Sequence variants of a minibinder against a bacterial thioesterase family protein

The target, a bacterial thioesterase family protein: MAQEVNNGYRHILPIQIRFNDVDKFGHVNNTVYFQFYDTAKTEYFATVCEDVDWERVAIVVAKIEADFVSQIKAGDHIAARTRTMKIGNKSFHLEQDIIDVDTLEVKCRCASVMVLYDLEHHQTMPFPEAWRQAIRQYDGLE

The starting binder, 78 residues long: GEQAEREFNAAEAKALAIGEEIKRKYGLRPEQLDIQFPAKESDTLLEFRFLFFRVDIDDDGDPHVELLSSATFRAKKN

In silico complex, binder last:
């Protein structure tokens, strides 16, 4: 099964390494890794939760923990993988990694706690049931 | 495109400067400020909106989030 080959990840986004992402030693700057995670997170939610109105809601990173396993270099072919690990009452636990698509080596990992914020009413909010169901089905959660 | 990248880089630089001012004004540690930018693009308009959130984790591990400010930068597409 494709999900088993990708270590339980269903959402996979190829990442283009740009000239400005790379330092003078040919390595991707650590701050750029978080930009890769943010891009992949946005695409994940757009794919899984089709009716997201980004003018009315924001997803806020309340906590982030990252492991830098090995350096990403300018010539690497990489992809970001994203899945939900747990849906809490007012929080949402996301796991991401970045792999070398040629070797399947994990270059870095990221775990984050997310909160949904209602921009119209200026308060945190639980995920709508439709979104919770869509996420459960997409990532095989109970 | 090239224009979108240049305009984003300029807007991001301004947003980062605003973030530093917010951290100084409120006495925030770096992890207590989260900046989100829901990008919006059309055939004629580039729009970059930055949202500045204060984030705290209480003793029980529960997150608390407050929107402190926003900044929007617009440019016409050439």
């Amino acid at each position: 099964m494709a999900q088993e080959v990708n270590n339980g990840y269903r959402h996979i986004l190829p990442i283009q390494i740009r000239f400005n992402d790379v330092d003078k030693f040919g390595h991707v700057n650590n701050t750029v890794y978080f930009q890769f995670y943010d891009t992949a997170k946005t695409e994940y939610f757009a794919t899984v939760c089709e009716d997201v109105d980004w003018e009315r809601v924001a997803i806020v990173v309340a906590k982030i923990e990252a492991d830098f396993v090995s350096q990403i270099k300018a010539g690497d072919h990489i992809a970001a993988r994203t899945r939900t690990m747990k849906i809490g009452n007012k929080s949402f636990h996301l796991e991401q990694d970045i792999i070398d698509v040629d070797t399947l080596e994990v270059k870095c990992r990221c775990a984050s706690v997310m909160v949904l914020y209602d921009l119209e009413h200026h308060q945190t909010m639980p995920f709508p049931e439709a979104w919770r169901q869509a996420i459960r089905q997409y990532d095989g959660l109970e | 495109g090239e224009q979108a990248e240049r305009e984003f880089n300029a807007a991001e630089a301004k947003a980062l400067a605003i973030g530093e001012e917010i951290k100084r004004k409120y006495g925030l540690r770096p992890e207590q400020l989260d900046i989100q930018f829901p990008a919006k693009e059309s055939d004629t308009l580039l729009e970059f909106r930055f949202l500045f959130f204060r984030v705290d984790i209480d003793d029980d591990g529960d997150p608390h989030v407050e929107l402190l400010s926003s900044a929007t930068f617009r440019a016409k597409k050439n």

The site centered on a mostly hydrophobic target strand, Ala58 to Lys63, together with Val115, Tyr117 and Thr124 on other strands. Around it lay the target's loop residues Arg18, Trp54, Glu55 and Leu119 and its helical residues Gln35, Asp38 and Lys41.

The starting binder met this surface with three strands. The first presented Asp34, Gln36, Pro38 and Lys40, the second Leu51, Phe53, Val55 and Ile57, and the third Pro63, Val65 and Leu67. Every structure here was modeled, and every binding verdict is a prediction from those models, not a measurement. Each mutant was built on and compared with the best design up to that point, which I call the reference. All mutations were in the binder.

1. In the computational screen, Phe53Ile/Val55Leu was predicted to weaken binding greatly. On the binder's second strand, Phe53 had rested against target Ala58, Val60 and Tyr117, and Val55 against target Ala62. The mutant could not be placed reliably on the target, so there were no new contacts to read. Losing the broad aromatic ring is a plausible cause, though the larger leucine may have contributed. The starting design remained the reference.

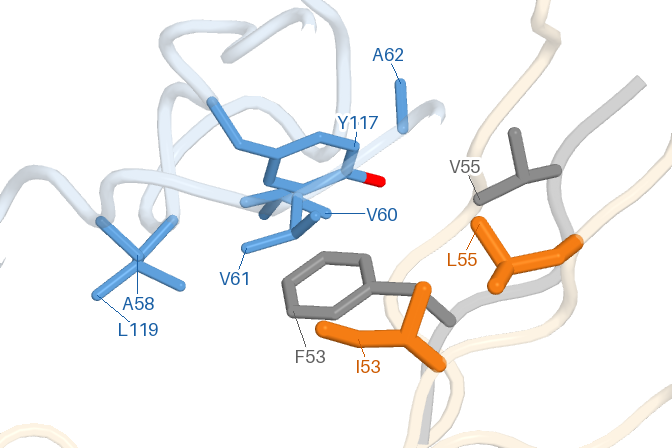
Phe53Ile/Val55Leu, with old side chains in gray, new ones in orange, and target residues including Ala58, Val60, Ala62 and Tyr117 in blue. In every panel, a dashed line is a polar contact in that particular model; a bond that most other predictions lack is treated as absent in the text.

2. If I had to sum up the prediction for Asp34Leu/Glu66Leu in a word, it'd be worse. Binder Asp34, on the first strand, had lain against target Val60 and Val61 and hydrogen-bonded to the Val61 backbone, while Glu66 on the third strand only grazed target Tyr117. No trustworthy bound model emerged. Leucine's side chain cannot hydrogen-bond, which makes position 34 my main suspect.

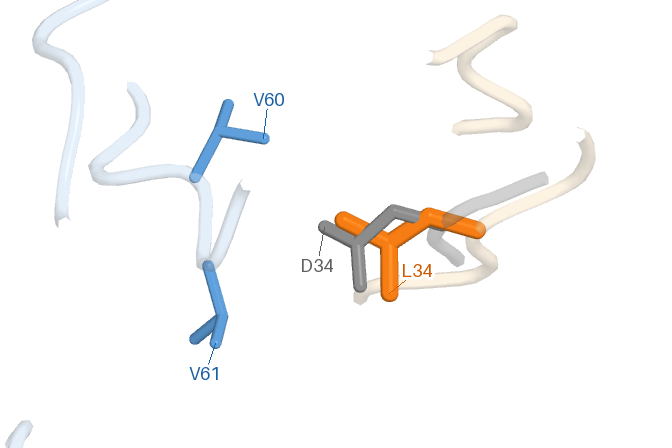
Asp34Leu beside target Val60 and Val61.

3. Carrying Phe37His/Pro38Val, the binder was predicted to bind better than the reference. On its first strand, Val38 leaned on target Trp54 as the proline had, and neither residue at 37 held a steady contact. The contacts therefore don't explain the gain, although valine generally suits a strand better than proline does. Both mutations were carried forward.

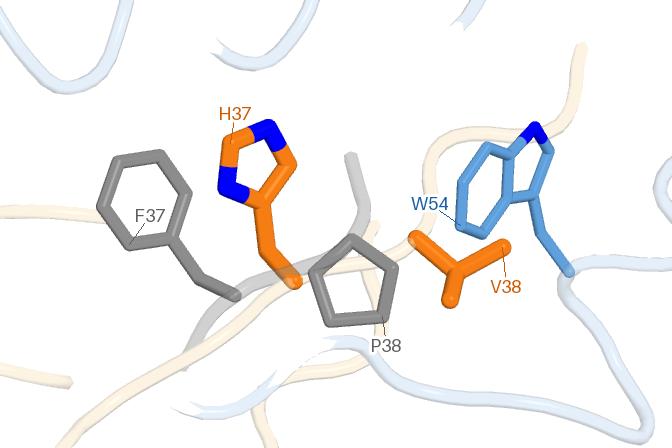
Phe37His/Pro38Val with target Trp54.

4. Asn9Asp/Glu12Arg in the binder was expected to raise affinity for the target. Both positions lie in the binder's first helix and had made no lasting contact. Now Asp9 formed a salt bridge with target Arg18, Arg12 lay against target Gln35, and binder Gln36 picked up a hydrogen bond to target Lys41. Bringing the helix into contact with the site's polar rim probably helped, though neither mutation was tested alone. This became the reference.

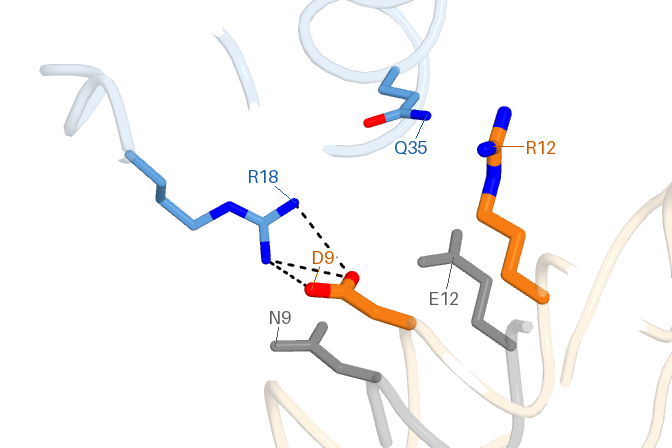
Asn9Asp/Glu12Arg with target Arg18 and Gln35.

5. The screen predicted that Gln36Glu/Leu51Tyr would strengthen binding. On the binder's first strand, Glu36 replaced the hydrogen bond to target Lys41 with a salt bridge, kept the contact with target Ile59 and added Val60. It also came close to the like charge of target Asp38, apparently a tolerable cost. Tyr51 on the second strand met target Leu119, as leucine had. Elsewhere, binder Ile57 reached target Lys63, while binder Pro63 left target Ala62. The salt bridge is an appealing explanation, but the tyrosine may share the credit. Both mutations were kept.

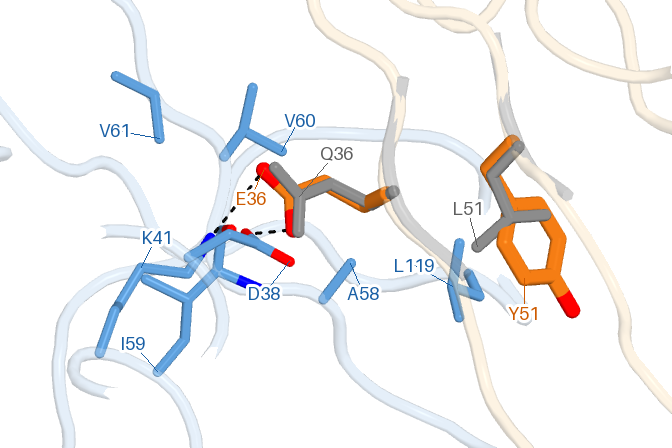
Gln36Glu/Leu51Tyr among target residues including Asp38, Lys41, Ile59, Val60 and Leu119.

6. For Glu5Gln/Asp34Trp, my short summary of the prediction would be much worse. In the binder's helix, Gln5 lay against target Arg18 and hydrogen-bonded to it, where glutamate had hardly reached. Trp34 still covered target Val60 and Val61 but lacked the backbone hydrogen bond. Binder Glu36 also lost target Ile59, and binder Val65 lost target Thr124, suggesting that the bulky indole disturbed the fit. The reference stayed unchanged.

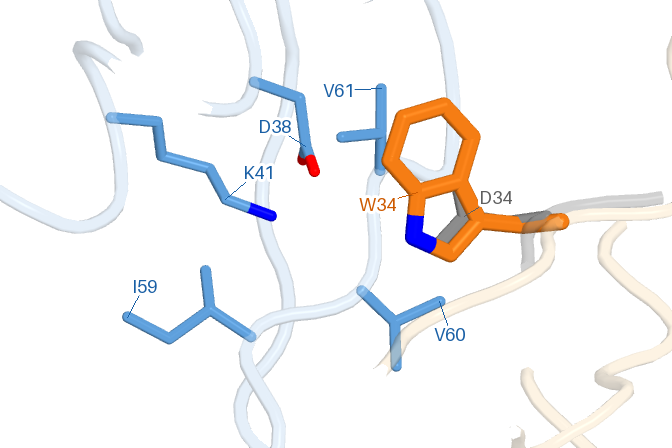
Asp34Trp with target Asp38, Lys41, Ile59, Val60 and Val61.

7. With Arg49Asn/Phe53Ala, the binder was modeled as binding far worse than the reference. Both positions are on its second strand, where Arg49 had no steady partner and Phe53 covered target Ala58, Val60 and Tyr117. The mutant's placement was too uncertain to interpret. A methyl group cannot fill the space of a phenyl ring, so lost hydrophobic packing seems the likelier cause.

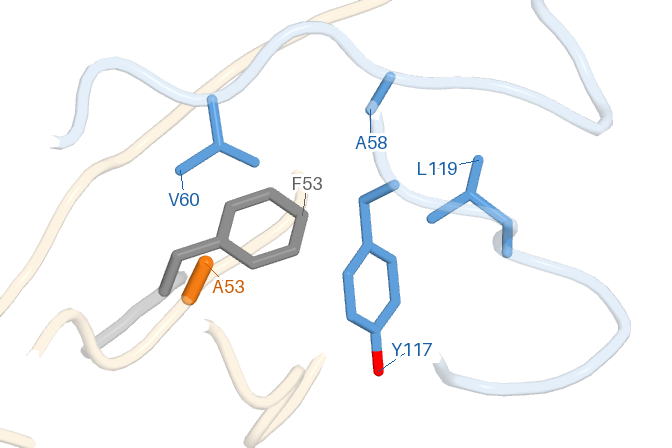
Phe53Ala with target Ala58, Val60, Tyr117 and Leu119.

8. Asp9Gln/Leu67Trp was expected to leave affinity about where it was. Binder Gln9 gave up the salt bridge to target Arg18 and only brushed target Gln35, but binder Glu5 took over the pairing with Arg18. On the third strand, Trp67 kept leucine's contact with target Tyr117 and extended to His122. Gains and losses may have canceled, and neither mutation was retained.

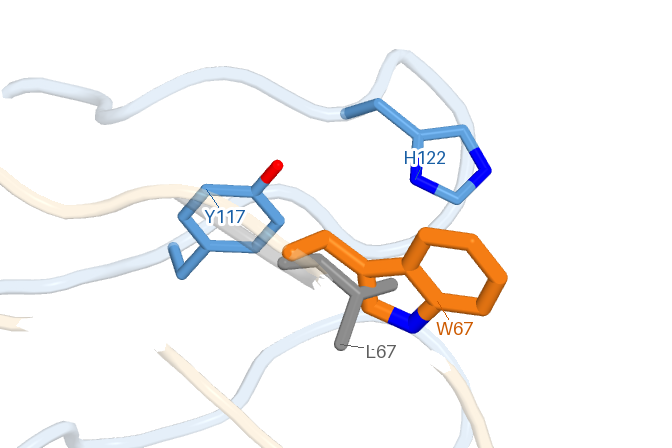
Leu67Trp beside target Tyr117 and His122.

9. In the screen, Tyr51Met/Phe53Met was predicted to weaken binding sharply. Binder Met51 still touched target Leu119, and Met53 reached target Val60 and Tyr117 but not Ala58. Binder Pro63 regained target Ala62 and binder Leu67 made a backbone hydrogen bond to target Tyr117, while binder Ile57 lost target Lys63. Flexible methionine seems a poor substitute for a flat ring at one or both positions.

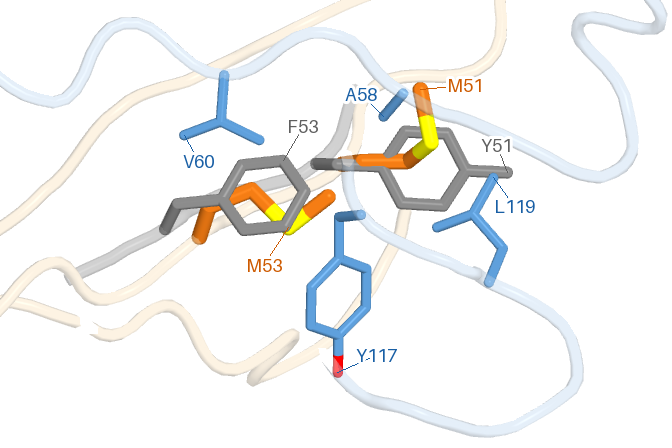
Tyr51Met/Phe53Met with target Ala58, Val60, Tyr117 and Leu119.

10. In a word, the predicted result for Asp34Pro/Ile57Trp was worse. On the binder's second strand, Trp57 retained target Ala62 and Lys63 and added Val113. Pro34 kept only target Val60, losing both the packing and the hydrogen bond to Val61. Among other shifts, binder Glu36 bonded to that backbone instead but slipped off target Ile59. I suspect that proline, which fits strands poorly, cost more than any benefit from the tryptophan.

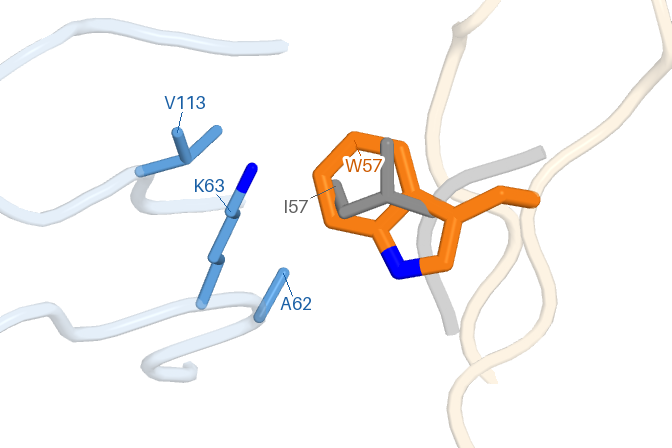
Ile57Trp with target Ala62, Lys63 and Val113.

11. Carrying Asp34Ala/Phe53Leu, the binder was predicted to bind far more weakly than the reference. Ala34 scarcely reached target Val60 and made no hydrogen bond to Val61, while Leu53 held only target Tyr117. The salt bridges from binder Asp9 to target Arg18 and from binder Glu36 to target Lys41 also disappeared. Despite some new packing elsewhere, shrinking both side chains around target Val60 appeared to loosen the wider interface.

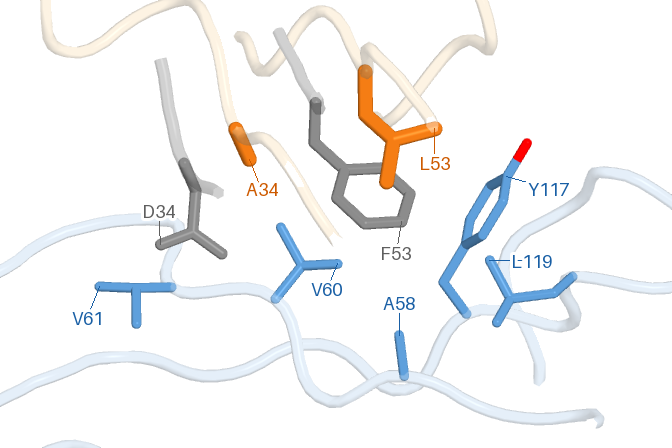
Asp34Ala/Phe53Leu with target Ala58, Val60, Val61, Tyr117 and Leu119.

12. Asp9Glu/Phe53Val in the binder was expected to lower affinity substantially. Modeling gave no dependable complex, so I can't say whether Glu9 preserved the salt bridge to target Arg18. That swap kept the charge, whereas valine removed the ring that had spanned target Ala58, Val60 and Tyr117, so position 53 was the more probable cause.

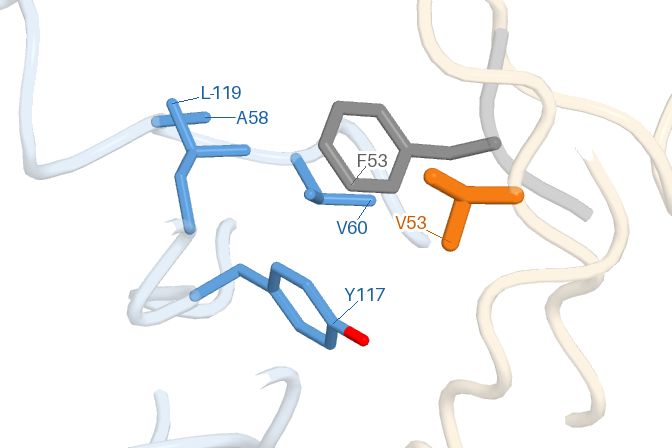
Phe53Val with target Ala58, Val60, Tyr117 and Leu119.

13. The screen predicted weaker binding for Glu5Trp/Tyr51Val. In the binder's helix, Trp5 lay against target Arg18 and Asn20, where glutamate had only skimmed Arg18, and binder Val51 still met target Leu119. The contacts offer no clear explanation. Valine may have covered the leucine less fully, or removing an acid near the arginine may have hurt.

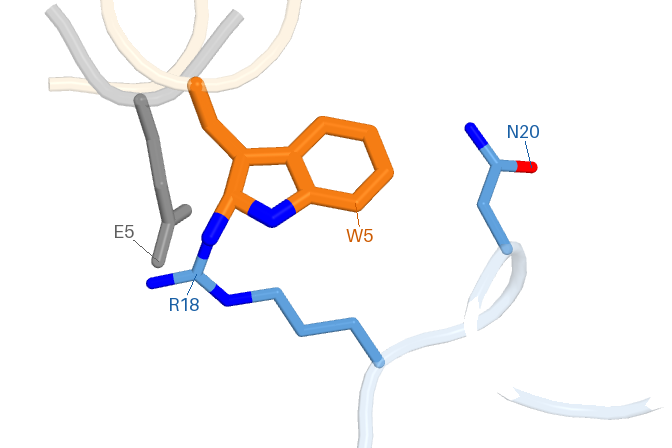
Glu5Trp beside target Arg18 and Asn20.

14. If I had to sum up the computed outcome of Asp34Trp/Phe53Ile, it'd be far worse. Trp34 sat on target Val60 and Val61 without the backbone hydrogen bond, and Ile53 touched only target Tyr117. Binder Glu36 shifted toward target Ala58 and Leu119 and lost its Lys41 salt bridge, while binder Asp9 and Arg12 let go of target Arg18 and Gln35. As in mutant 11, changes at the center seemed to spread to the rim.

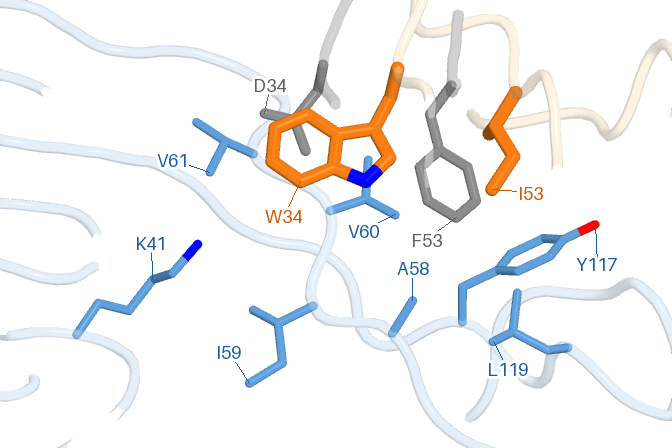
Asp34Trp/Phe53Ile among target residues including Lys41, Ala58, Val60, Val61 and Tyr117.

15. With Lys40His/Tyr51Phe, the binder was predicted to bind much like the reference. On its first strand, His40 stayed against target Glu55, with a hydrogen bond replacing lysine's salt bridge. Phe51 met target Leu119 as tyrosine had. This suggests that neither the salt bridge nor the tyrosine hydroxyl was essential. The reference was kept.

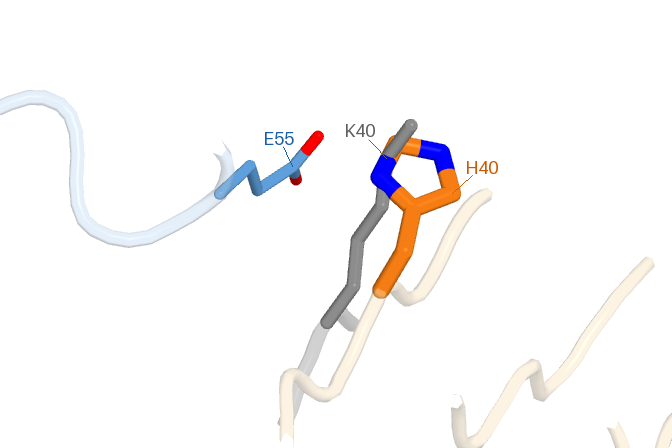
Lys40His beside target Glu55.

16. Asp34Trp/Val65Ala was expected to lower affinity. Trp34 again kept the packing on target Val60 and Val61 but not the hydrogen bond. On the binder's third strand, Val65 had nestled among target Val60, Val115, Tyr117 and Thr124, whereas alanine reached only Val60. Either loss could have mattered. Binder Leu67 gained a backbone hydrogen bond to target Tyr117, but it is unclear why the drop was milder than in mutant 6.

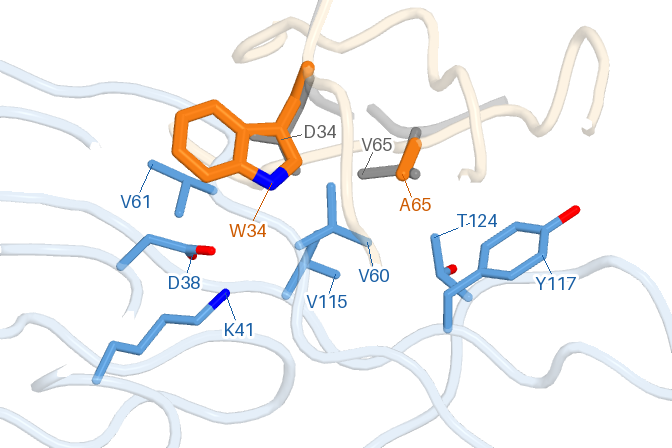
Asp34Trp/Val65Ala among target residues including Val60, Val61, Val115, Tyr117 and Thr124.

17. In the screen, His37Lys/Pro63Ala was predicted to weaken binding greatly. On the binder's first strand, Lys37 formed a salt bridge with target Asp38, which histidine had only grazed. On the third, Ala63 made just glancing contact with target Ala62 and Val115, where proline had rested on Val115, and binder Ile57 lost target Lys63. Proline's shape and rigidity may have supported this end of the interface, though I can't exclude harm from the lysine.

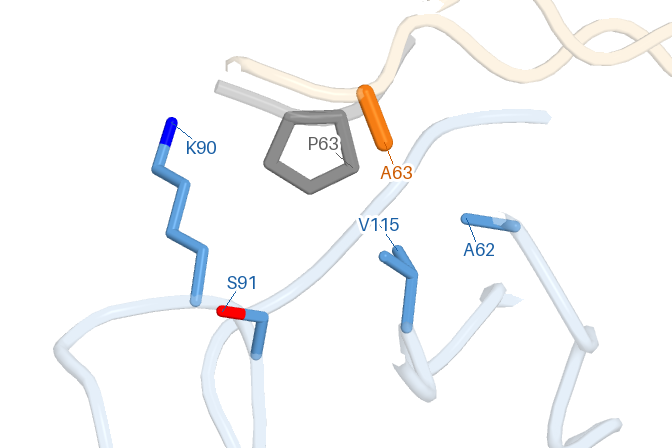
Pro63Ala with target Ala62, Lys90, Ser91 and Val115.

The best design overall was mutant 5, which combined Phe37His/Pro38Val, Asn9Asp/Glu12Arg and Gln36Glu/Leu51Tyr. It was predicted to bind far better than the start, and its interface was modeled with confidence.

Its sequence: GEQAEREFDAARAKALAIGEEIKRKYGLRPEQLDIEHVAKESDTLLEFRFYFFRVDIDDDGDPHVELLSSATFRAKKN

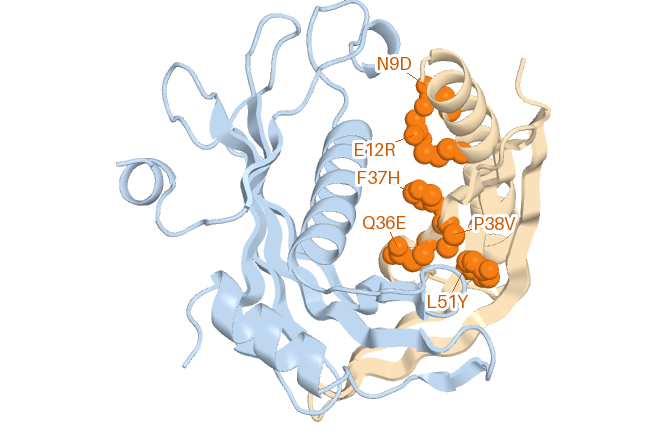
The whole final complex, with the target in pale blue, the binder in pale orange and side chains that differ from the start as orange spheres.

For this target, the predictions favor close hydrophobic coverage of the patch around its Val60 and Tyr117. Binder Phe53 and Val65 supplied that, with Leu67 also on Tyr117, Val55 and Ile57 on target Ala62, and Pro63 on target Val115. Beside them, the models favor a small hydrogen-bond acceptor, Asp34, facing the target's Val61 backbone.

At the rim, the predictions favor acids at binder positions 9 and 36 for target Arg18 and Lys41, Arg12 against target Gln35, and valine at 38 against target Trp54, with histidine beside it at 37. Position 40 appeared to accept lysine or histidine opposite target Glu55, and position 51 tyrosine or phenylalanine over target Leu119.

The predictions argue most strongly against replacing binder Phe53 with an aliphatic side chain, since every such mutant fared far worse. Every mutant that replaced Asp34 also lost ground, as did those with alanine at 63 or 65, and added rim contacts did not rescue designs altered at the center. All mutations came in pairs, so these preferences are inferences, firmest at positions 53 and 34, where the pattern held across different partners.